# Mutating an antibody Fv against a Rap1a immunity protein domain

Target sequence: MTVYQLLGALGDTAERGDVGNYLRGIIRKELASETPAFCPQDGQGRVDATALRDFALAKAPATADQKDMAARAVIIGYLEREYPCR

Starting Fv: VH: QVQLQQSGAELVKPGASVKLSCKASGYPFTKLKMYWVKQRPGQGLEWIGEIDPKDGETNFNEKFKSKATLTVDKSSSTAYMQLSSLTSEDSAVYYCTRGRMMRYWGQGTLVTVSA VL: DIQMTQSPASLSVSVGETVTITCRASENIYGVLAWYQQKQGKSPQLLVYAAEDLNDGVPSRFSGSGSGTQYSLKINSLQSEDFGSYYCQHYYRNPRTFGGGTKLEIK

Co-folded model of the target and the binder:
């Protein structure tokens, strides 16, 4: 999934289920690794779709960049900012 | 090959303390956290806590914060758990296990607290 | 703390049957769940991590599934070496907690 596809899916009610499954897959695989890039704390449990969208737009403001960027790296970067380890 | 060799069985009196060891080999000791797990006879598993061998930072299950102390010796690649103020409730097998998925386990150390 | 409710507590089954063990988390753990097998007198062994990924060397008759708060371990075509105790554990955040366990006995 590209950042362009991610941004489109976050804004589309019909794609909300598919983007949710994509986000859960990324979270599951990263937190199952030996050294995860982010660490949820007590009371933390959800990805804020608006905050993720704003982060992705800041990282890839131009549509051409959005189409060439992998959504996974941007999502991990967002989660690392919001839920730093230590 | 990864190995976690735990110290031998302990028979101790109530009120005493005991220090259990877990010697690691077959991997870079400081790369992965060490975890400790309690199992009472015929019962399930309880997570006690973790220690990062790199800096000695610990996190505990609240139930065990006043009971257990975790340390490491990087030079011998050995993790330690001290259990204090022992009661019969502390009689259990104690495991060390390495890594976030707990892929490798020590053989367990039986602690028996008996008057 | 996230509590793990595991069921059944015990199960008596015959070789060749299919078994399902379930775990319910008190909150969303995003699939960050492992299953362990413990044979009598031995240390636990990792079967499944990340809810559905088999550890190396685990037979394909084992499978994990689930999302959110509901998770399952399925054993197809049970073999005699499969009996023992089974535990789920979330590792989404600290403290990590185990389910109460399922003792699998051969009928």
């Amino acid at each position: 999934m590209t950042v362009y596809q991610l941004l489109g899916a976050l804004g589309d009610t019909a794609e909300r289920g598919d983007v949710g499954n994509y986000l859960r897959g990324i979270i599951r695989k990263e937190l199952a690794s030996e050294t995860p890039a982010f660490c949820p704390q007590d009371g933390q449990g959800r990805v804020d779709a608006t905050a993720l969208r704003d982060f992705a737009l800041a990282k890839a403001p131009a549509t051409a960049d959005q189409k060439d960027m992998a959504a996974r790296a941007v999502i991990i970067g967002y989660l690392e900012r919001e839920y730093p380890c230590r | 090959q990864v190995q976690l060799q735990q110290s031998g069985a302990e028979l101790v009196k109530p009120g005493a303390s005991v220090k259990l060891s877990c010697k690691a080999s077959g991997y870079p000791f400081t790369k992965l956290k060490m975890y400790w797990v309690k199992q009472r006879p015929g019962q399930g598993l309880e997570w006690i806590g973790e220690i990062d061998p790199k800096d000695g930072e610990t996190n505990f299950n609240e139930k065990f914060k006043s009971k257990a102390t975790l340390t490491v010796d990087k030079s011998s690649s050995t993790a330690y758990m001290q259990l204090s103020s022992l009661t019969s409730e502390d009689s259990a097998v104690y495991y060390c296990t390495r890594g976030r998925m707990m892929r490798y386990w020590g053989q367990g150390t039986l602690v028996t607290v008996s008057a | 703390d996230i509590q793990m409710t595991q069921s059944p507590a015990s199960l008596s089954v015959s070789v060749g049957e299919t078994v399902t063990i379930t775990c319910r988390a008190s909150e969303n753990i995003y699939g960050v769940l492992a299953w362990y097998q413990q044979k009598q007198g031995k240390s636990p062994q990792l079967l499944v991590y990340a809810a559905e990924d088999l550890n190396d060397g685990v037979p394909s008759r084992f499978s994990g599934s689930g999302s959110g708060t509901q998770y399952s371990l399925k054993i197809n075509s049970l073999q005699s070496e499969d009996f023992g105790s089974y535990y789920c554990q979330h590792y989404y955040r600290n403290p990590r907690t185990f389910g109460g366990g399922t003792k699998l006995e051969i009928k």

The target is a Rap1a immunity protein domain-containing protein from Rhodobacterales. The site comprises helical residues I27, R28, K29, L31 and A32, followed by loop residues S33, E34, P36, P40, Q41, D42, Q44 and G45. Initially, the light chain covers the helix and the region from P40 to G45, while the heavy chain lies around E34 and also forms salt bridges with target R86.

Numbering runs sequentially along each chain, not by an antibody scheme. Each step mutates the template, meaning the best design so far, and is compared with it. Every structure and binding outcome here is computed, not measured.

## Step 1: heavy-chain R103D

The short version for heavy-chain R103D: better predicted binding. Neither arginine nor aspartate at this CDR-H3 position holds a steady contact with the target, but contacts appear elsewhere. The heavy-chain K33 backbone hydrogen-bonds to target E34, light-chain V32 rests against target R28, and light-chain E52 forms a salt bridge with target R24. The benefit appears indirect, perhaps because the charge reversal adjusts the loop or suits the basic target helix. R103D enters the template.

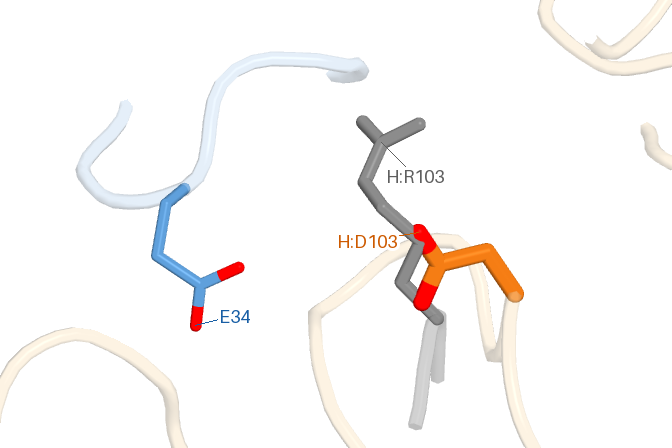
Heavy-chain R103D is shown with target E34, with the old side chain in gray, the new one in orange and the target in blue. In every panel, a dashed line is a polar contact in that particular model; the text counts only contacts that most of the models share.

## Step 2: light-chain V32S and R93K

Following light-chain V32S and R93K, the complex shows greatly impaired binding in the prediction. In the template, V32 in CDR-L1 lies against target I27, R28 and L31, while R93 in CDR-L3 spans target P40, Q41 and D42 and forms a salt bridge with the last. The variant cannot be placed reliably. Serine gives up nonpolar surface, and lysine keeps the charge but lacks arginine's broad guanidinium group. Either could be responsible, and neither is kept.

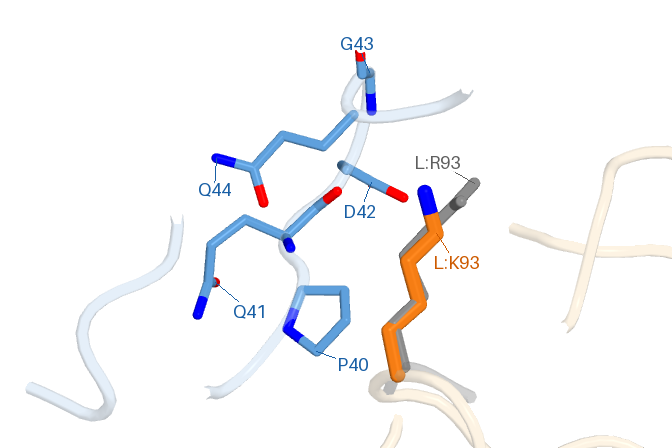
Light-chain R93K is overlaid on the template's pose beside target P40 to Q44.

## Step 3: light-chain G31D

The light-chain G31D variant, set against the template, is predicted to be a weaker binder. This CDR-L1 glycine only grazes target R28, and with aspartate no dependable pose emerges. An acid near arginine might seem attractive, but the loop may need glycine's small size or backbone freedom. G31 stays.

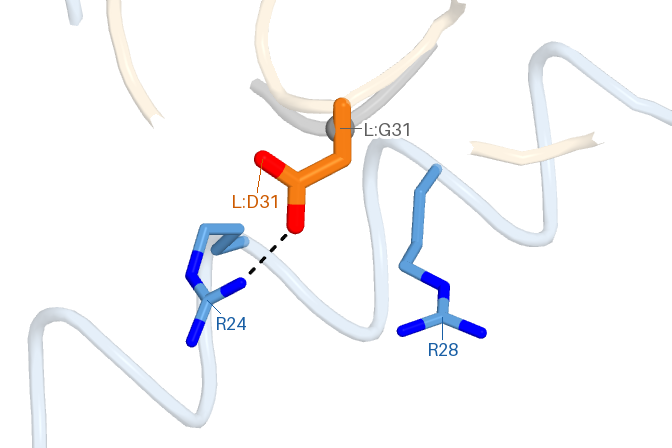
Light-chain G31D is shown with target R24 and R28.

## Step 4: light-chain A50P and R93W

For light-chain A50P with R93W, the prediction is essentially no change in binding. In CDR-L2, proline retains alanine's contact and backbone hydrogen bond with target R28 and also reaches A32. Tryptophan keeps arginine's contacts with target P40 to D42, extends to G43 and G45, and replaces the D42 salt bridge with a hydrogen bond.

The light-chain D1 backbone also gains a hydrogen bond to target D42, while light-chain E52 loses its salt bridge with target R28. Broader coverage may offset the lost charge pairs. The template is unchanged.

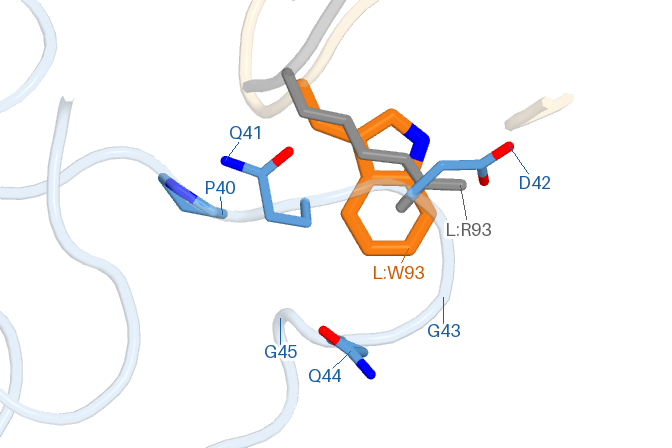
Light-chain R93W is shown with target P40 to G45.

## Step 5: heavy-chain L32S

Following heavy-chain L32S, modelled binding is impaired. The CDR-H1 leucine sits against target E34, whereas the serine variant has no well-defined placement. Glutamate has a nonpolar stem beneath its charged tip, and serine is probably too small and polar to cover it. L32 is retained.

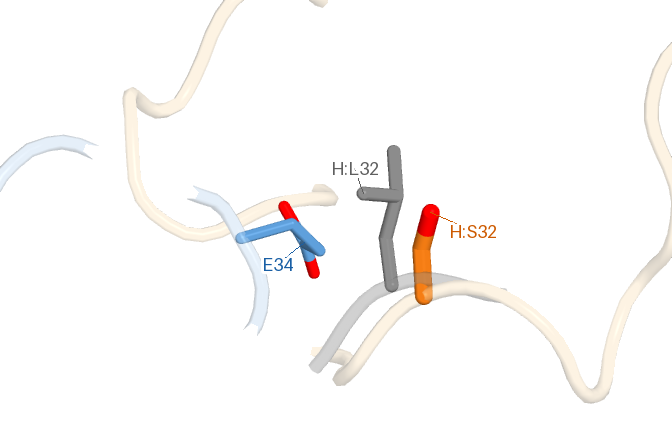
Heavy-chain L32S is shown with target E34.

## Step 6: light-chain Y92D and R93N

The variant carrying light-chain Y92D and R93N is predicted to bind far more weakly than the template. Y92 in CDR-L3 ordinarily contacts target L31 and P40, and R93 pairs with target D42. With both replaced, the model finds no convincing arrangement. The pair removes a ring from a nonpolar patch and makes the loop more negative near an acidic target residue. Both effects are plausible causes, and the mutations are discarded.

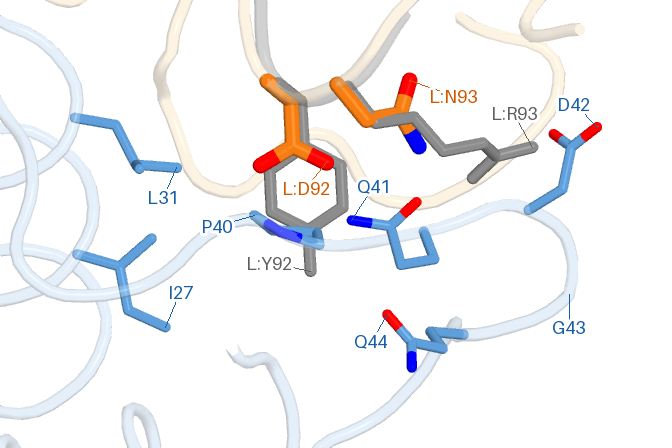
Light-chain Y92D and R93N are overlaid on the template's pose near target I27, L31 and P40 to Q44.

## Step 7: heavy-chain L32F and K33R

In short, heavy-chain L32F with K33R is expected to leave binding about the same. Phenylalanine meets target E34 as leucine does, and arginine preserves lysine's backbone hydrogen bond to that residue. Together with L32S, this suggests that heavy-chain position 32 needs nonpolar bulk more than a particular shape. Neither mutation is adopted.

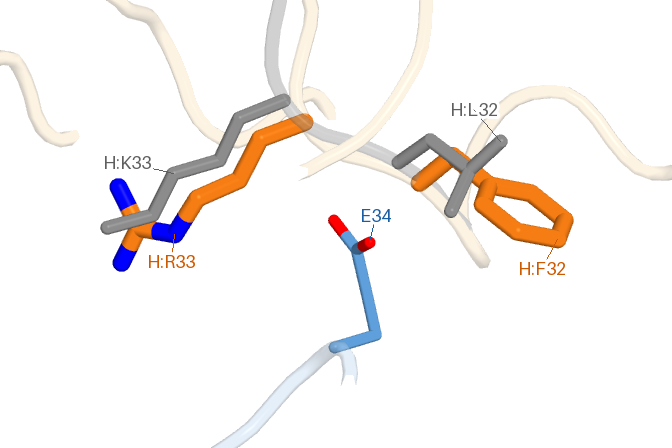
Heavy-chain L32F and K33R are shown with target E34.

## Step 8: light-chain E27S

Following light-chain E27S, the complex shows improved predicted binding. The CDR-L1 glutamate only brushes target Q44, and serine makes no lasting contact, but the pose shifts. Light-chain Y30 moves from target I27 to L31 and hydrogen-bonds to the Q44 backbone. Light-chain V32 exchanges target R28 for A32, and heavy-chain K33 loses its backbone bond to target E34.

Removing a negative charge near the target loop that carries D42 may allow a better fit, although the contacts do not establish this. E27S joins the template.

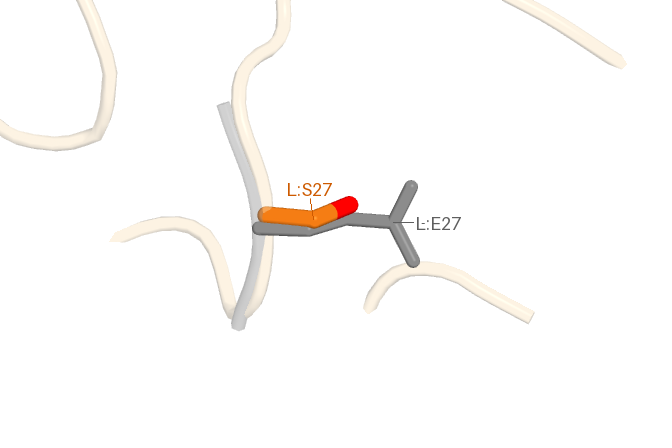
Light-chain E27S is shown with the old binder overlaid on the new pose and no target residue close enough to draw.

## Step 9: heavy-chain R100K

The heavy-chain R100K variant is a roughly equivalent binder in the prediction. Like arginine, this CDR-H3 lysine hydrogen-bonds to the backbone of target L31 and S33, lies along E34 and bonds to it through its own backbone. Contact with target P36 disappears. At target P40, light-chain Y30 gains a contact and light-chain R93 loses its hydrogen bond to the backbone. Either long, positive side chain seems able to serve the carbonyls at the helix end. The template keeps R100.

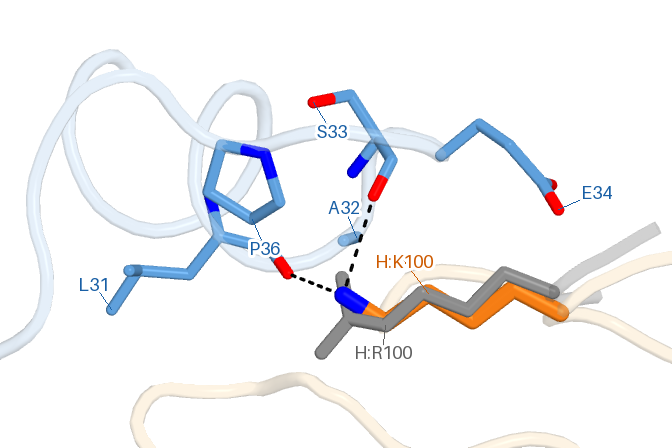
Heavy-chain R100K is shown with target L31 to E34 and P36.

## Step 10: light-chain Y30V and A50P

For light-chain Y30V with A50P, the computed result is worse binding. Tyrosine's contact with target L31 and hydrogen bond to the Q44 backbone give way to valine contacts with R24 and I27. Proline touches target R28 and A32, this time without the backbone bond to R28.

Light-chain Y49 gains packing and a hydrogen bond at target A32, and heavy-chain K33 regains its bond to target E34. However, heavy-chain R100 loses its bond to target S33, and light-chain V32 and E52 lose packing against target A32 and R28, respectively. Losing tyrosine's reach and hydroxyl is a plausible cause, but neither mutation is tested alone. Both are dropped.

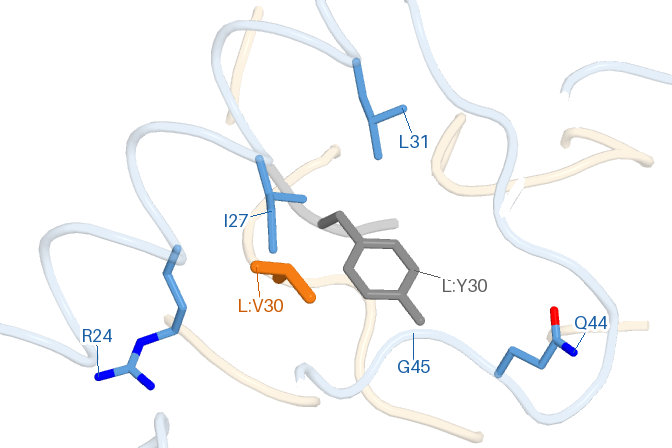
Light-chain Y30V is shown with target R24, I27, L31, Q44 and G45.

## Step 11: heavy-chain G99N

Following heavy-chain G99N, predicted binding is severely impaired. Glycine and asparagine at this CDR-H3 position both make only marginal contact with target E34. Yet heavy-chain L32 and R100 both lose their packing against E34, and the R100 backbone bond to it breaks. Light-chain Y30 gains contact with target P40, evidently without compensating. The added side chain probably crowds E34 or reshapes the loop around it, so G99 stays.

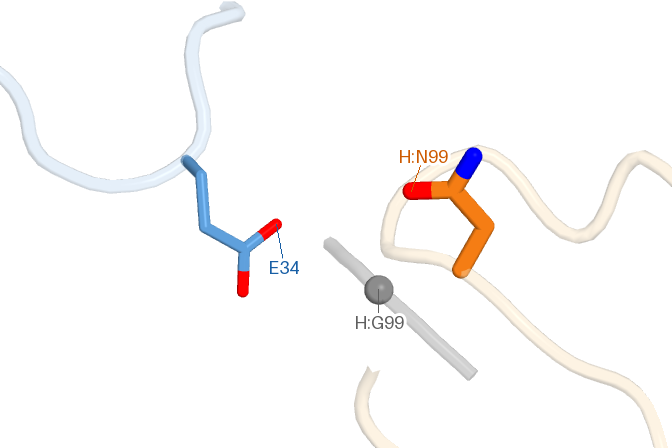
Heavy-chain G99N is shown with target E34.

## Step 12: light-chain A50L

Set against the template, light-chain A50L is predicted to give a much weaker binder. Alanine's backbone hydrogen-bonds to target R28, whereas the leucine variant yields no trustworthy pose. Since compact proline is accommodated in step 4, leucine probably projects too far for this close approach to the helix. A50 is retained.

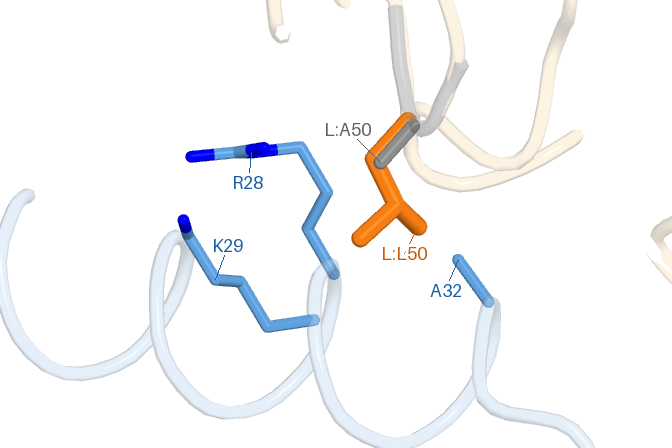
Light-chain A50L is overlaid on the template's pose beside target R28, K29 and A32.

## Step 13: heavy-chain R100K and light-chain Y92L

The short version for heavy-chain R100K with light-chain Y92L: better predicted binding. Lysine again preserves the hydrogen bonds to target L31, S33 and E34 while losing P36. Light-chain Y92, which in this template contacts target P40 and bonds to its backbone, gives way to a leucine against target L31. Light-chain Y30 adds contacts with target I27 and P40, and light-chain S27 now hydrogen-bonds to target D42.

R100K alone is neutral on the same template, which points to Y92L, although the two could cooperate. Leucine may fit the nonpolar patch better and leave room for light-chain Y30. Both mutations enter the template.

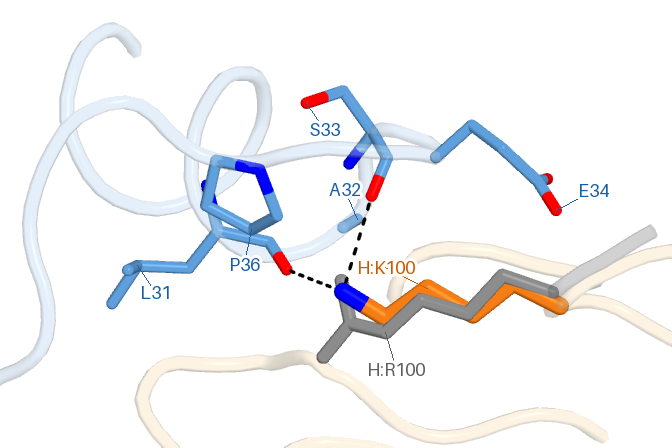
Heavy-chain R100K is shown with target L31 to E34 and P36.

## Step 14: light-chain Y30I and Y91R

Following light-chain Y30I and Y91R, modelled binding falls sharply. In the template, Y30 covers target I27, L31 and P40 and bonds to the Q44 backbone, while Y91 in CDR-L3 rests on target A32. The variant's position on the target is unresolved. Isoleucine lacks tyrosine's ring and hydroxyl, and arginine brings charge to a nonpolar contact on a basic helix. Their effects cannot be separated, and neither is kept.

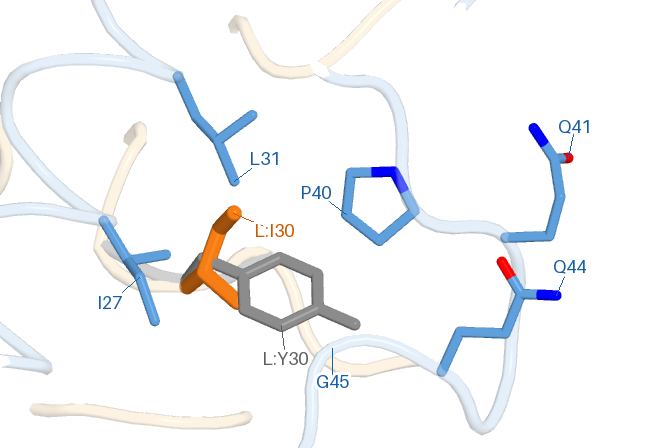
Light-chain Y30I is overlaid on the template's pose near target I27, L31, P40, Q41, Q44 and G45.

## Step 15: light-chain Y91E

The light-chain Y91E variant is expected to bind far more weakly than the template. The tyrosine that covers target A32 is gone, and no credible pose replaces the original. Alanine's methyl group offers a carboxylate no partner. This result and step 14 are both consistent with a position that suits a ring better than either charge. Y91 stays.

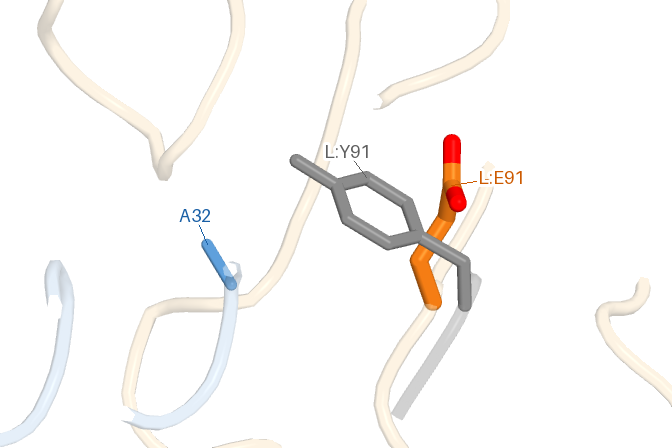
Light-chain Y91E is shown with target A32.

## The best design

The best design comes from step 13 and carries heavy-chain R100K and R103D with light-chain E27S and Y92L. It is predicted to bind far better than the starting Fv, with moderate confidence in the modelled interface. The initial salt bridges to target R86 are absent.

Final Fv: VH: QVQLQQSGAELVKPGASVKLSCKASGYPFTKLKMYWVKQRPGQGLEWIGEIDPKDGETNFNEKFKSKATLTVDKSSSTAYMQLSSLTSEDSAVYYCTRGKMMDYWGQGTLVTVSA VL: DIQMTQSPASLSVSVGETVTITCRASSNIYGVLAWYQQKQGKSPQLLVYAAEDLNDGVPSRFSGSGSGTQYSLKINSLQSEDFGSYYCQHYLRNPRTFGGGTKLEIK

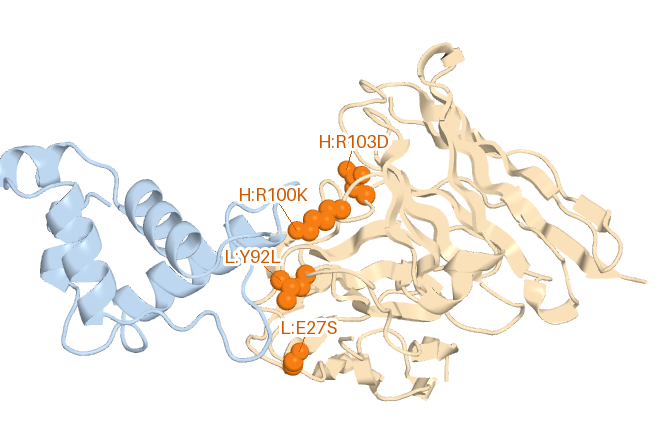
The final complex is shown with the target in pale blue, the binder in pale orange and the side chains that differ from the start as orange spheres.

## What the target wants from a binder

The predictions favor nonpolar coverage of target I27, L31, A32 and P40, supplied by light-chain Y30, V32, Y91 and L92. Tyrosine at light-chain position 30 also reaches the target Q44 backbone. Around target E34, they favor a bulky nonpolar residue at heavy-chain position 32 and lysine or arginine at heavy-chain position 100, which bonds to the target L31 and S33 backbone.

Charged and polar partners complete the modelled interface. Light-chain E52 and D53 pair with target R28, and D53 also with K29. Target D42 is met by a small, neutral serine at light-chain position 27 and by light-chain R93, although tryptophan can replace that arginine alongside A50P. Away from direct contact, aspartate is favored over arginine at heavy-chain position 103.

The predictions argue against serine at heavy-chain position 32, charge at light-chain position 91, and trading light-chain Y30 for a shorter aliphatic residue, though this last rests only on paired mutations. They also favor keeping heavy-chain G99 and light-chain G31 and A50 small, since a residue with little contact of its own may be what lets its neighbors reach the target.